# Minibinder design against Sphingomonas PhoU

The target is the phosphate transport system regulatory protein PhoU from Sphingomonas, possibly a single domain of it.

Target sequence: MTDDPLLLRLGQELDYARRMLDAMGDDLCSDPAVVMRHETALQTVDIAGQMLGHIATVIRSSRREEAVELIGMGDLKARLTRRSLG

Starting binder sequence: MSRFVRRKIERYRRALPRAPPEWRPVAQALIEEYEAALDAEALERLRRKRREGFARPSREEFREAAEILDEIEAEA

All structures and binding effects described here are computed, and none has been measured.

Round 1. The starting binder, which is the first working design, receives Ser2His/Arg3His/Glu33Tyr/Ala37Pro, in its N-terminal loop and helix 2. It has no reliable docked position, so the old residues have no assignable contacts. The variant is predicted to bind more weakly and is dropped. It cannot be placed reliably either; proline may disturb helix 2, but the substitutions are not tested separately.

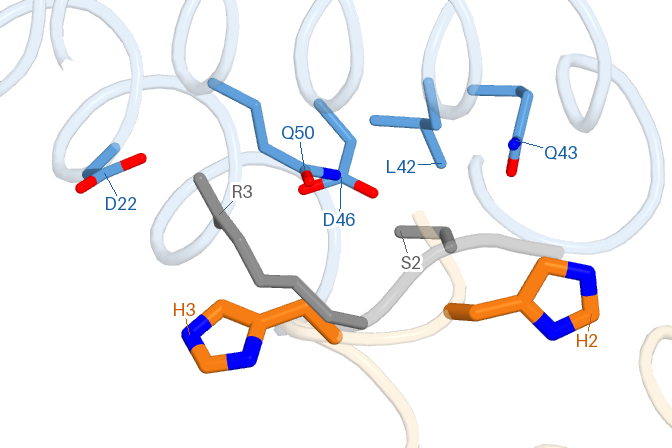
Ser2His and Arg3His near target Asp22, Leu42, Gln43, Asp46 and Gln50, with old side chains gray, new ones orange and target residues blue. Only one of the repeated predictions is pictured each time, with dashes for its possible hydrogen bonds; the text goes by what most predictions agree on, which may be fewer bonds.

Round 2. Val5Ala shortens a helix 1 side chain whose contacts are likewise unknown. This is expected to enhance affinity, and the variant becomes the working design. The binder now docks convincingly, with Ala5 grazing target Cys29 and Val35. A smaller side chain may let helix 1 settle closer to the target.

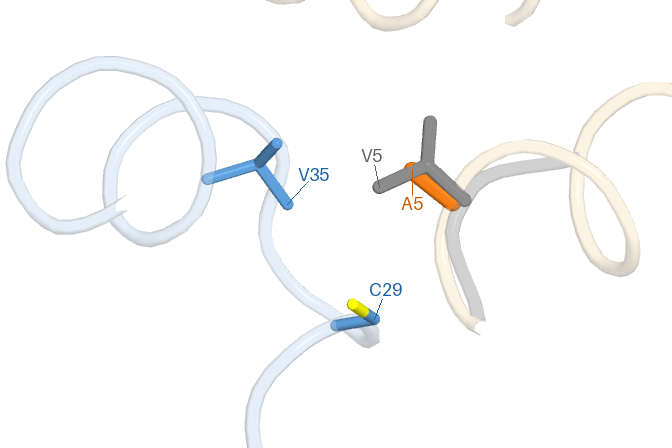
Val5Ala with target Cys29 and Val35.

Round 3. Lys8Tyr replaces a helix 1 lysine in light contact with target Asp26, Cys29 and Ser30. Weaker binding is predicted, so Lys8 stays. The docking becomes uncertain, leaving no contacts to explain why tyrosine fares poorly in this background.

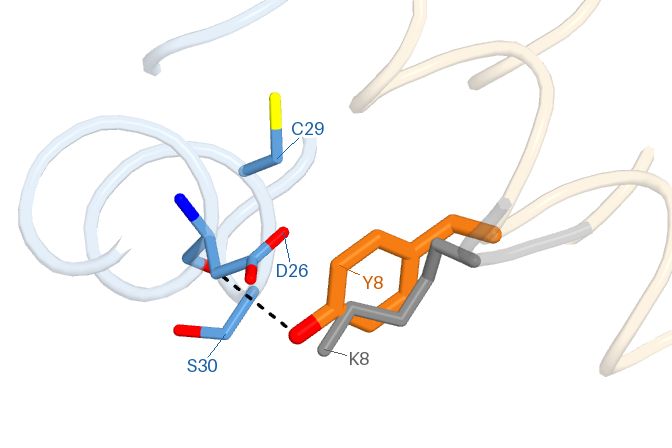
Lys8Tyr with target Asp26, Cys29 and Ser30.

Round 4. Phe4Leu/Tyr12Leu/Arg50Tyr alters helices 1 and 3. Phe4 lies against target Asp22, Gly25, Asp26, Cys29, Val45 and Asp46, while Tyr12 and Arg50 have no persistent partner. The combination is expected to reduce affinity sharply and is discarded. No dependable binding position remains. Loss of the broad Phe4 ring is the likeliest cause, though the other substitutions may contribute.

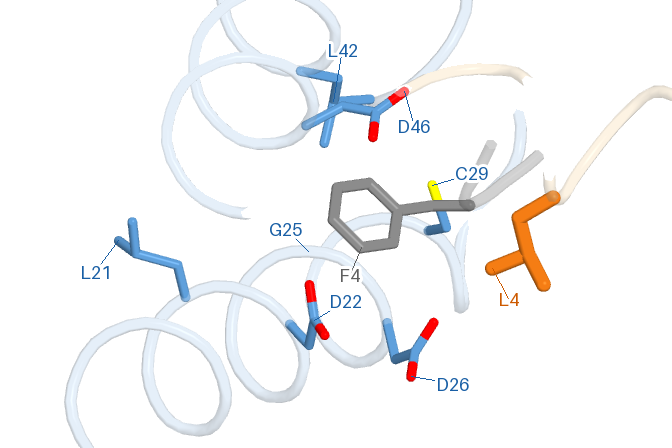
Phe4Leu, overlaid on the earlier design's pose, with target residues including Asp22, Gly25, Asp26, Cys29 and Asp46.

Round 5. Ala66Ser adds a hydroxyl in helix 4, where the alanine makes no lasting contact with the target. The variant is predicted to bind more tightly and is carried forward. Ser66 has no regular partner at this stage either, so the contacts do not explain the gain.

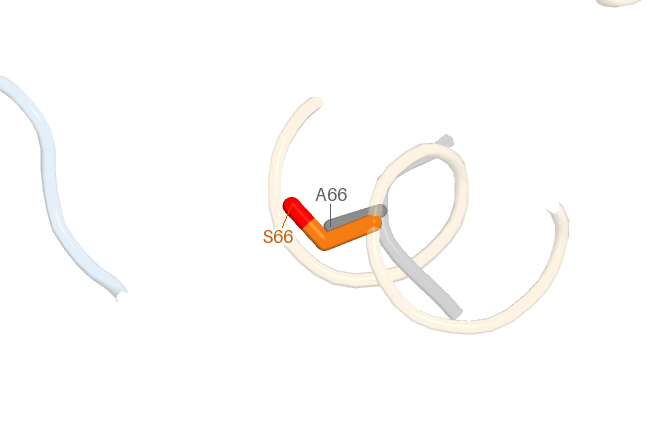
Ala66Ser, with no target residue near enough to be drawn.

Round 6. Arg3Glu/Phe4Tyr/Leu30Asn changes three interface residues. Arg3 forms a salt bridge and a backbone hydrogen bond with target Asp46 and rests against Gln50. Phe4 covers the patch around target Gly25, and Leu30 in helix 2 meets target Pro32. Predicted binding is much weaker, and the set is rejected. The binder no longer docks reliably. Glutamate could repel target Asp46, and the other substitutions put polar groups into nonpolar contacts, but their shares cannot be separated.

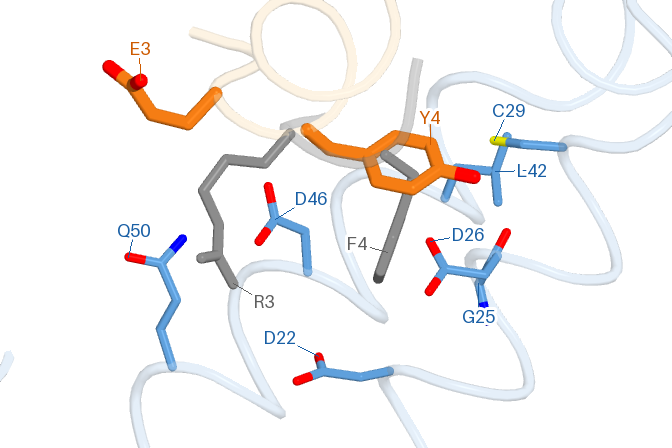
Arg3Glu and Phe4Tyr, overlaid on the earlier design's pose, with target residues including Asp22, Gly25, Cys29, Asp46 and Gln50.

Round 7. The substitutions are Arg3Asn/Lys8Tyr/Arg59Met/Glu61Gln. Arg3 pairs with target Asp46, Lys8 leans on target Cys29, and the two helix 4 residues have no stable contacts. Together they are expected to enhance affinity, and all enter the working design. The binder shifts on the target. Tyr8 hydrogen-bonds to the backbone of target Asp26 and lies against Cys29 and Ser30, while Met59 meets target Ala33, Met36 and Arg37. Asn3 and Gln61 have no consistent partners, and binder Ser2 leaves target Leu42 and Gln43. The new packing plausibly outweighs the lost salt bridge. Since Lys8Tyr alone was unfavorable in round 3, any benefit from it seems to depend on the surrounding sequence.

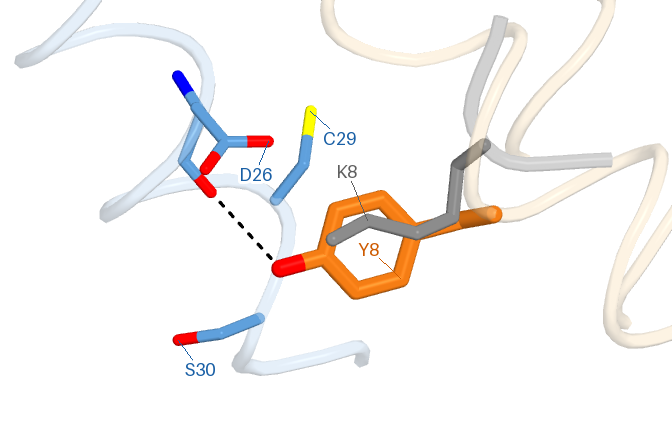
Lys8Tyr with target Asp26, Cys29 and Ser30.

Round 8. Ala37Leu enlarges a helix 2 residue that sits against target Leu42. A large drop in affinity is predicted, and alanine is retained. The variant has no trustworthy docked position. Leucine's shape, forked away from the backbone, may fit this spot poorly.

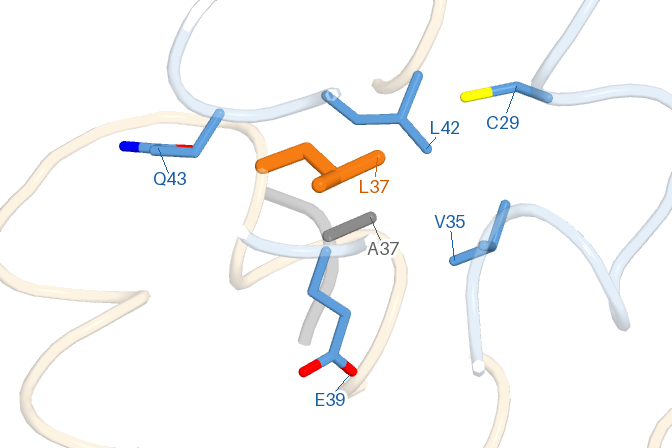
Ala37Leu with target Cys29, Val35, Glu39, Leu42 and Gln43.

Round 9. Ala37Ile/Ala40Phe/Glu67Arg spans helices 2, 3 and 4. Ala37 touches target Leu42, Ala40 only brushes target Gln43, and Glu67 has no steady partner. This variant is predicted to bind more tightly and becomes the working design. Ile37 keeps the Leu42 contact, Phe40 spreads over target Gln43 and Ile47, and Arg67 remains unengaged. In helix 1, Arg7 gains a salt bridge and Phe4 a backbone hydrogen bond, both with target Asp22. Added nonpolar contact and a better-seated helix 1 probably help. The tolerance of isoleucine suggests that size alone was not leucine's problem.

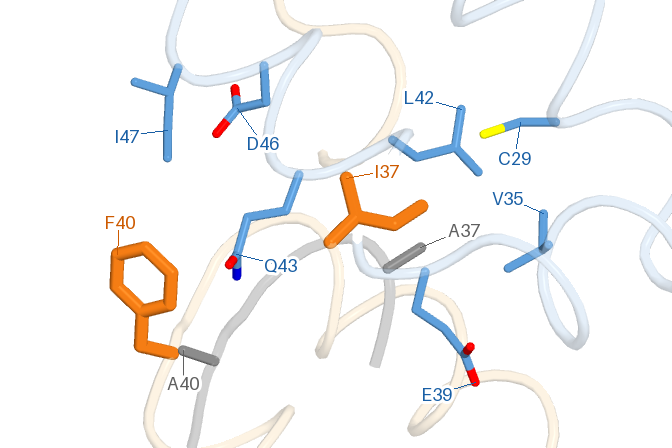
Ala37Ile and Ala40Phe with target residues including Val35, Leu42, Gln43 and Ile47.

Round 10. Phe4Trp/Tyr8His/Asp39Gln exchanges two helix 1 rings and a loop residue. Phe4 covers the target's Gly25 patch, Tyr8 hydrogen-bonds to the backbone of target Asp26 and Ser30, and Asp39 skims target Gln43. The variant is expected to bind far more weakly and is set aside. Trp4 still covers the patch and reaches target Leu42, and Gln39 makes a backbone hydrogen bond with target Gln43. However, His8 lacks tyrosine's hydrogen bonds, Trp4 lacks the one to target Asp22, and the links from Asn3 to target Asp46 and Arg7 to target Asp22 disappear. Either ring change could be disrupting this polar network.

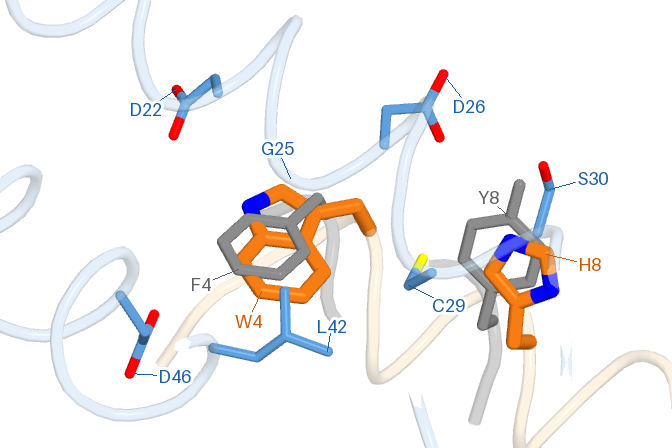
Phe4Trp and Tyr8His with target residues including Asp22, Gly25, Asp26, Cys29, Ser30 and Leu42.

Round 11. Phe40Leu replaces the helix 3 ring lying over target Gln43 and Ile47. The substitution is expected to reduce affinity, so Phe40 stays. Leu40 only grazes Gln43 and loses Ile47, suggesting that the ring's reach matters and contributed to the gain in round 9.

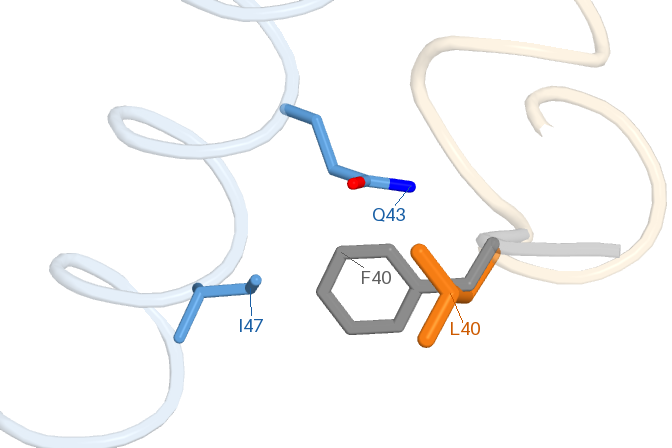
Phe40Leu with target Gln43 and Ile47.

Round 12. Asn3Arg/Gln28Glu/Ile37Ala/Phe40Ala restores three starting residues and adds an acid to helix 2. Asn3 hydrogen-bonds to target Asp46, Gln28 has no stable partner, Ile37 meets target Leu42, and Phe40 covers target Gln43 and Ile47. Much weaker binding is predicted, and the working design is unchanged. Arg3 forms salt bridges with target Asp22 and Asp46, but Ala37 only brushes target Val35 and Glu39, and Glu28 and Ala40 hold no contacts. Binder Phe4 and Arg7 also lose their polar bonds to target Asp22. The new charge pairs apparently cannot make up for these losses.

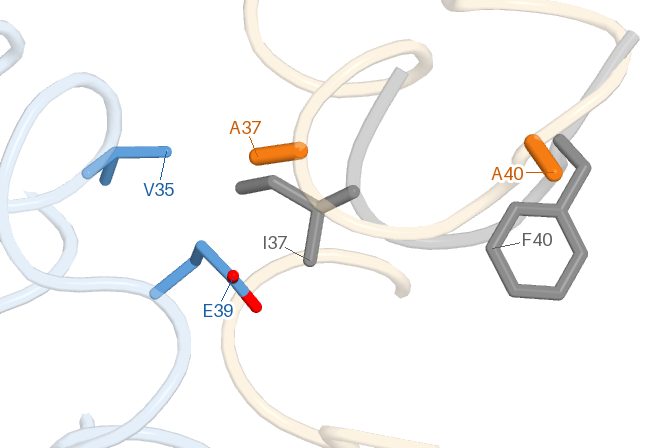
Ile37Ala and Phe40Ala, with the old binder overlaid on the new pose, near target Val35 and Glu39.

Round 13. Leu46His puts a polar ring in helix 3, where the leucine just reaches target Glu39. Predicted affinity is essentially unchanged, and Leu46 is kept. His46 hydrogen-bonds to Glu39, but such a bond at the interface edge may merely replace one with water.

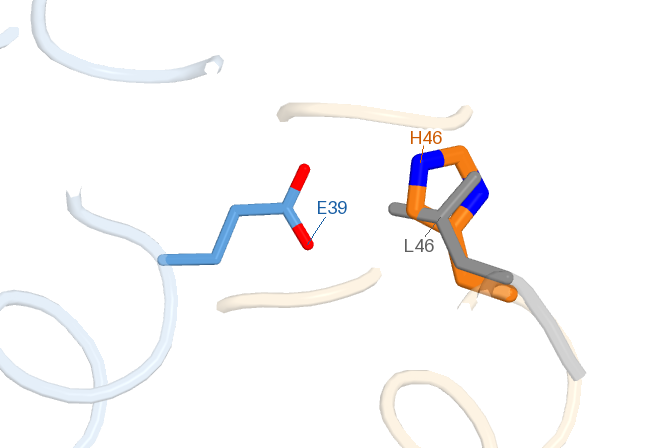
Leu46His with target Glu39.

Round 14. Arg7Ile/Ala36Asp/Leu46Val/Phe62Gly touches every helix. Arg7 forms salt bridges with target Asp22 and Asp26, and the Ala36 backbone hydrogen-bonds to target Gln43. Leu46 grazes target Glu39, and Phe62 rests on target Met36. The set is expected to reduce affinity greatly and is not kept. No credible docking survives. Losing the arginine's charge, adding an acid near an acidic surface, and swapping a ring for helix-weakening glycine could each contribute.

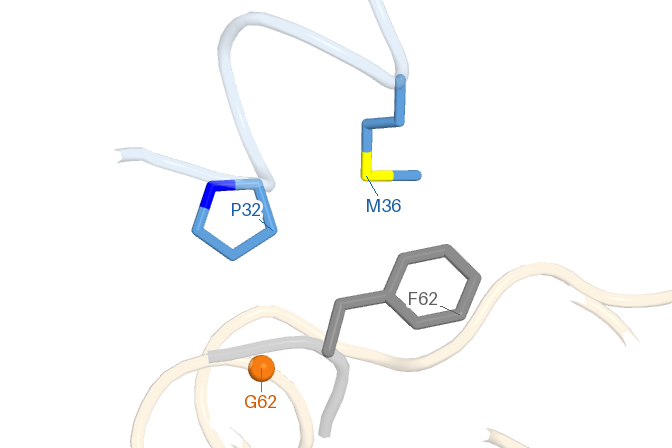
Phe62Gly, overlaid on the earlier design's pose, with target Pro32 and Met36.

Round 15. Arg7Gln replaces the helix 1 residue paired with target Asp22 and Asp26 with a neutral amide. The variant is predicted to bind far more weakly, so Arg7 remains. Gln7 finds no lasting partner, binder Phe4 loses target Asp22, and Tyr8 loses its hydrogen bond to target Asp26. Arginine's charge and length appear to anchor the neighboring contacts as well as its own.

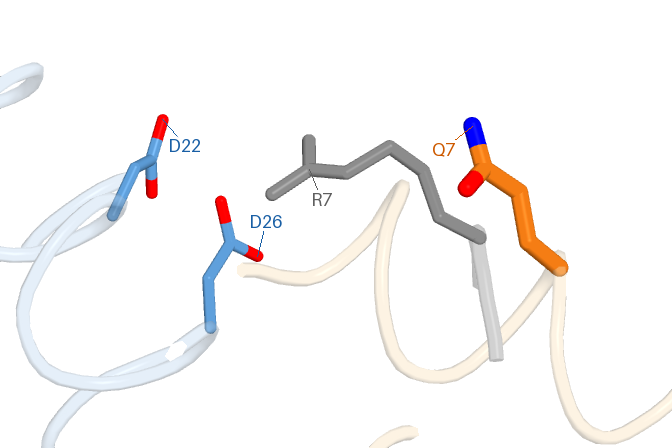
Arg7Gln with target Asp22 and Asp26.

Round 16. Arg50Tyr replaces a helix 3 residue that now forms a salt bridge with target Glu39. Tighter binding is predicted, and Tyr50 joins the working design. The tyrosine makes no persistent target contact, and binder Arg63 stops resting on target Pro32, so the contacts do not account for the improvement. Unlike those of Arg7, this salt bridge seems dispensable.

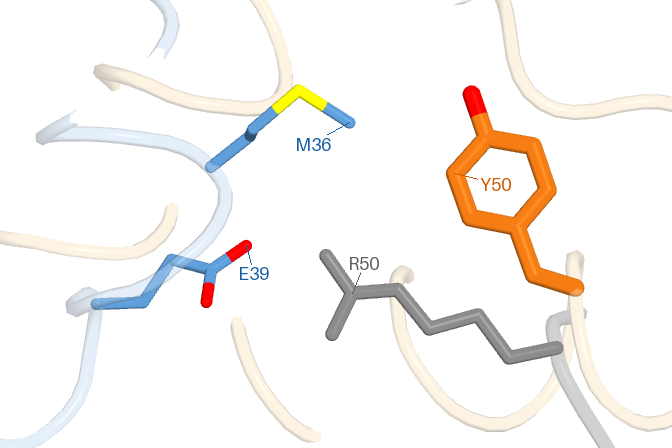
Arg50Tyr with target Met36 and Glu39.

Round 17. Phe4Met puts a flexible chain in place of the ring that spans target Asp22, Gly25, Asp26, Cys29, Val45 and Asp46. This is expected to reduce affinity steeply, and Phe4 is retained. Met4 touches only Asp26, while binder Met1 moves onto target Gly25 and Cys29. Asn3 loses its hydrogen bond and Arg7 its salt bridges. Because glycine has no side chain, Gly25 probably leaves a shallow hollow that a flat ring fills better.

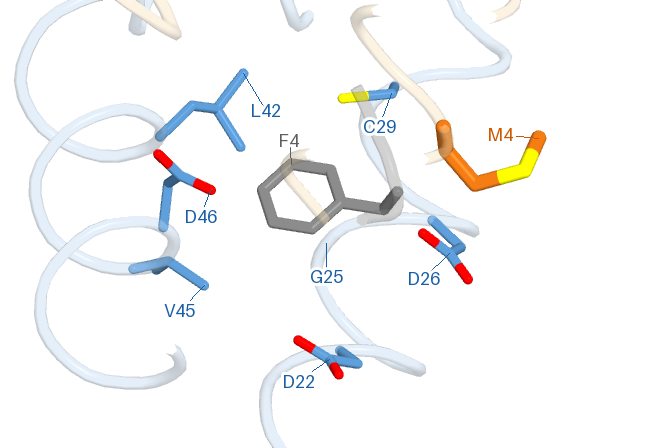
Phe4Met with target Asp22, Gly25, Asp26, Cys29, Leu42, Val45 and Asp46.

Round 18. Phe4Met/Leu38Ile/Arg56Met combines that substitution with changes in helix 2 and a loop. Phe4 occupies its usual patch, and Leu38 skims target Asp46. Arg56 lies along target Met36, hydrogen-bonds to its backbone and pairs with target Glu39. Predicted affinity again falls a long way, and the variant is discarded. Ile38 behaves like leucine, Met56 keeps only the Met36 packing, and Met4 again reaches only target Asp26. Phe4Met alone causes a large loss, so the cost of the other substitutions is unclear.

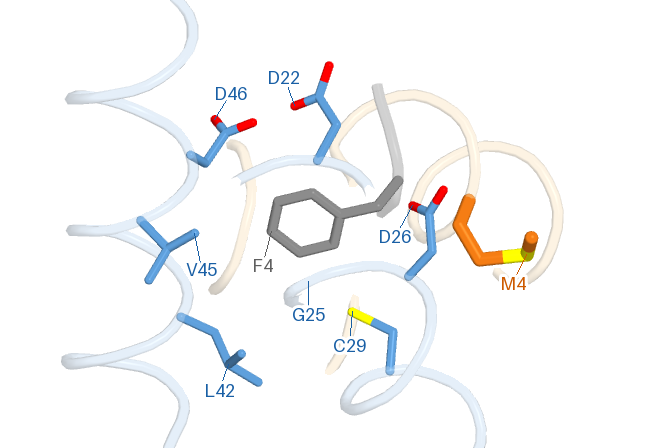
Phe4Met with target residues including Asp22, Gly25, Asp26, Cys29 and Asp46.

Round 19. Phe4Leu tests a branched aliphatic side chain in place of the ring over target Gly25 and its neighbors. The variant is predicted to bind much more weakly and is not adopted. Leu4 contacts only target Asp26, and the polar bonds of Asn3 and Arg7 are lost, as with methionine. Hydrophobicity alone appears insufficient here, which also fits round 4.

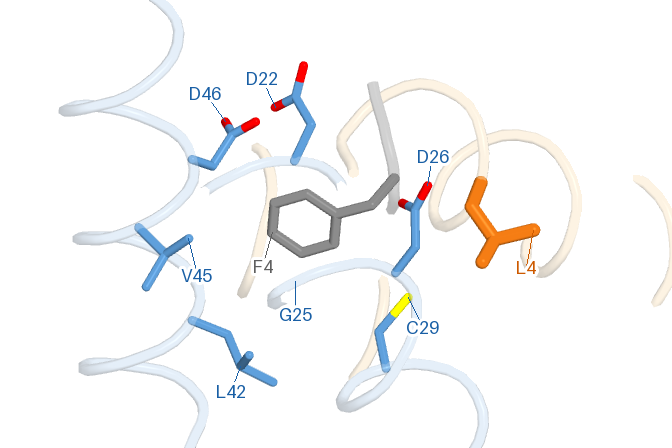
Phe4Leu with target Asp22, Gly25, Asp26, Cys29, Leu42, Val45 and Asp46.

The best design overall is the working design from round 16, carrying Arg3Asn/Val5Ala/Lys8Tyr/Ala37Ile/Ala40Phe/Arg50Tyr/Arg59Met/Glu61Gln/Ala66Ser/Glu67Arg. Its interface is modelled with confidence, and it is predicted to bind far more tightly than the starting binder.

Final binder sequence: MSNFARRYIERYRRALPRAPPEWRPVAQALIEEYEAILDFEALERLRRKYREGFARPSMEQFREASRILDEIEAEA

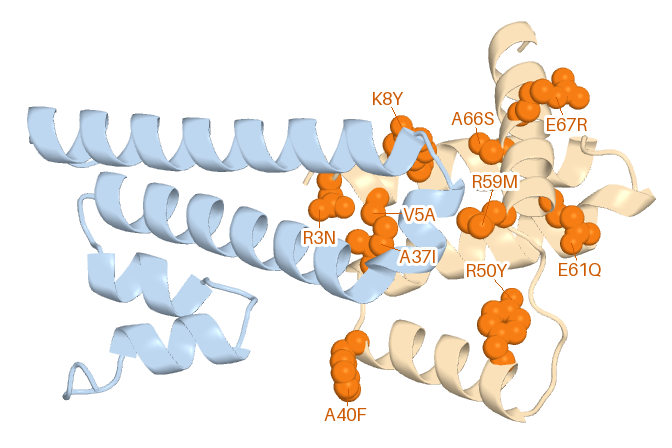
The final complex, with the target pale blue, the binder pale orange and side chains that differ from the start shown as orange spheres.

The predictions favor a binder anchored by helix 1. Position 4 wants phenylalanine over target Gly25 and Cys29, and position 7 wants arginine paired with target Asp22 and Asp26. A small residue suits position 5. In the final background, Tyr8 hydrogen-bonds to the backbone of target Asp26 and Ser30, and Asn3 to target Asp46.

Nonpolar contacts extend this anchor. Binder Ile37 meets target Leu42, while Leu30, Tyr34, Met59 and Phe62 cover target Cys29, Pro32, Ala33, Val35 and Met36, although none is tested alone in its final form. Phenylalanine is preferred to leucine at position 40, even though its contacts are not persistent in the final model.

The predictions argue against aliphatic residues at position 4, loss of the Arg7 charge, and leucine at position 37. Tyrosine and tryptophan at position 4 fare badly too, but are tried only in combinations. Extra polar bonds to target Glu39 from positions 46 and 50 bring no predicted benefit, so preserving the fit and charge pairing of helix 1 comes first.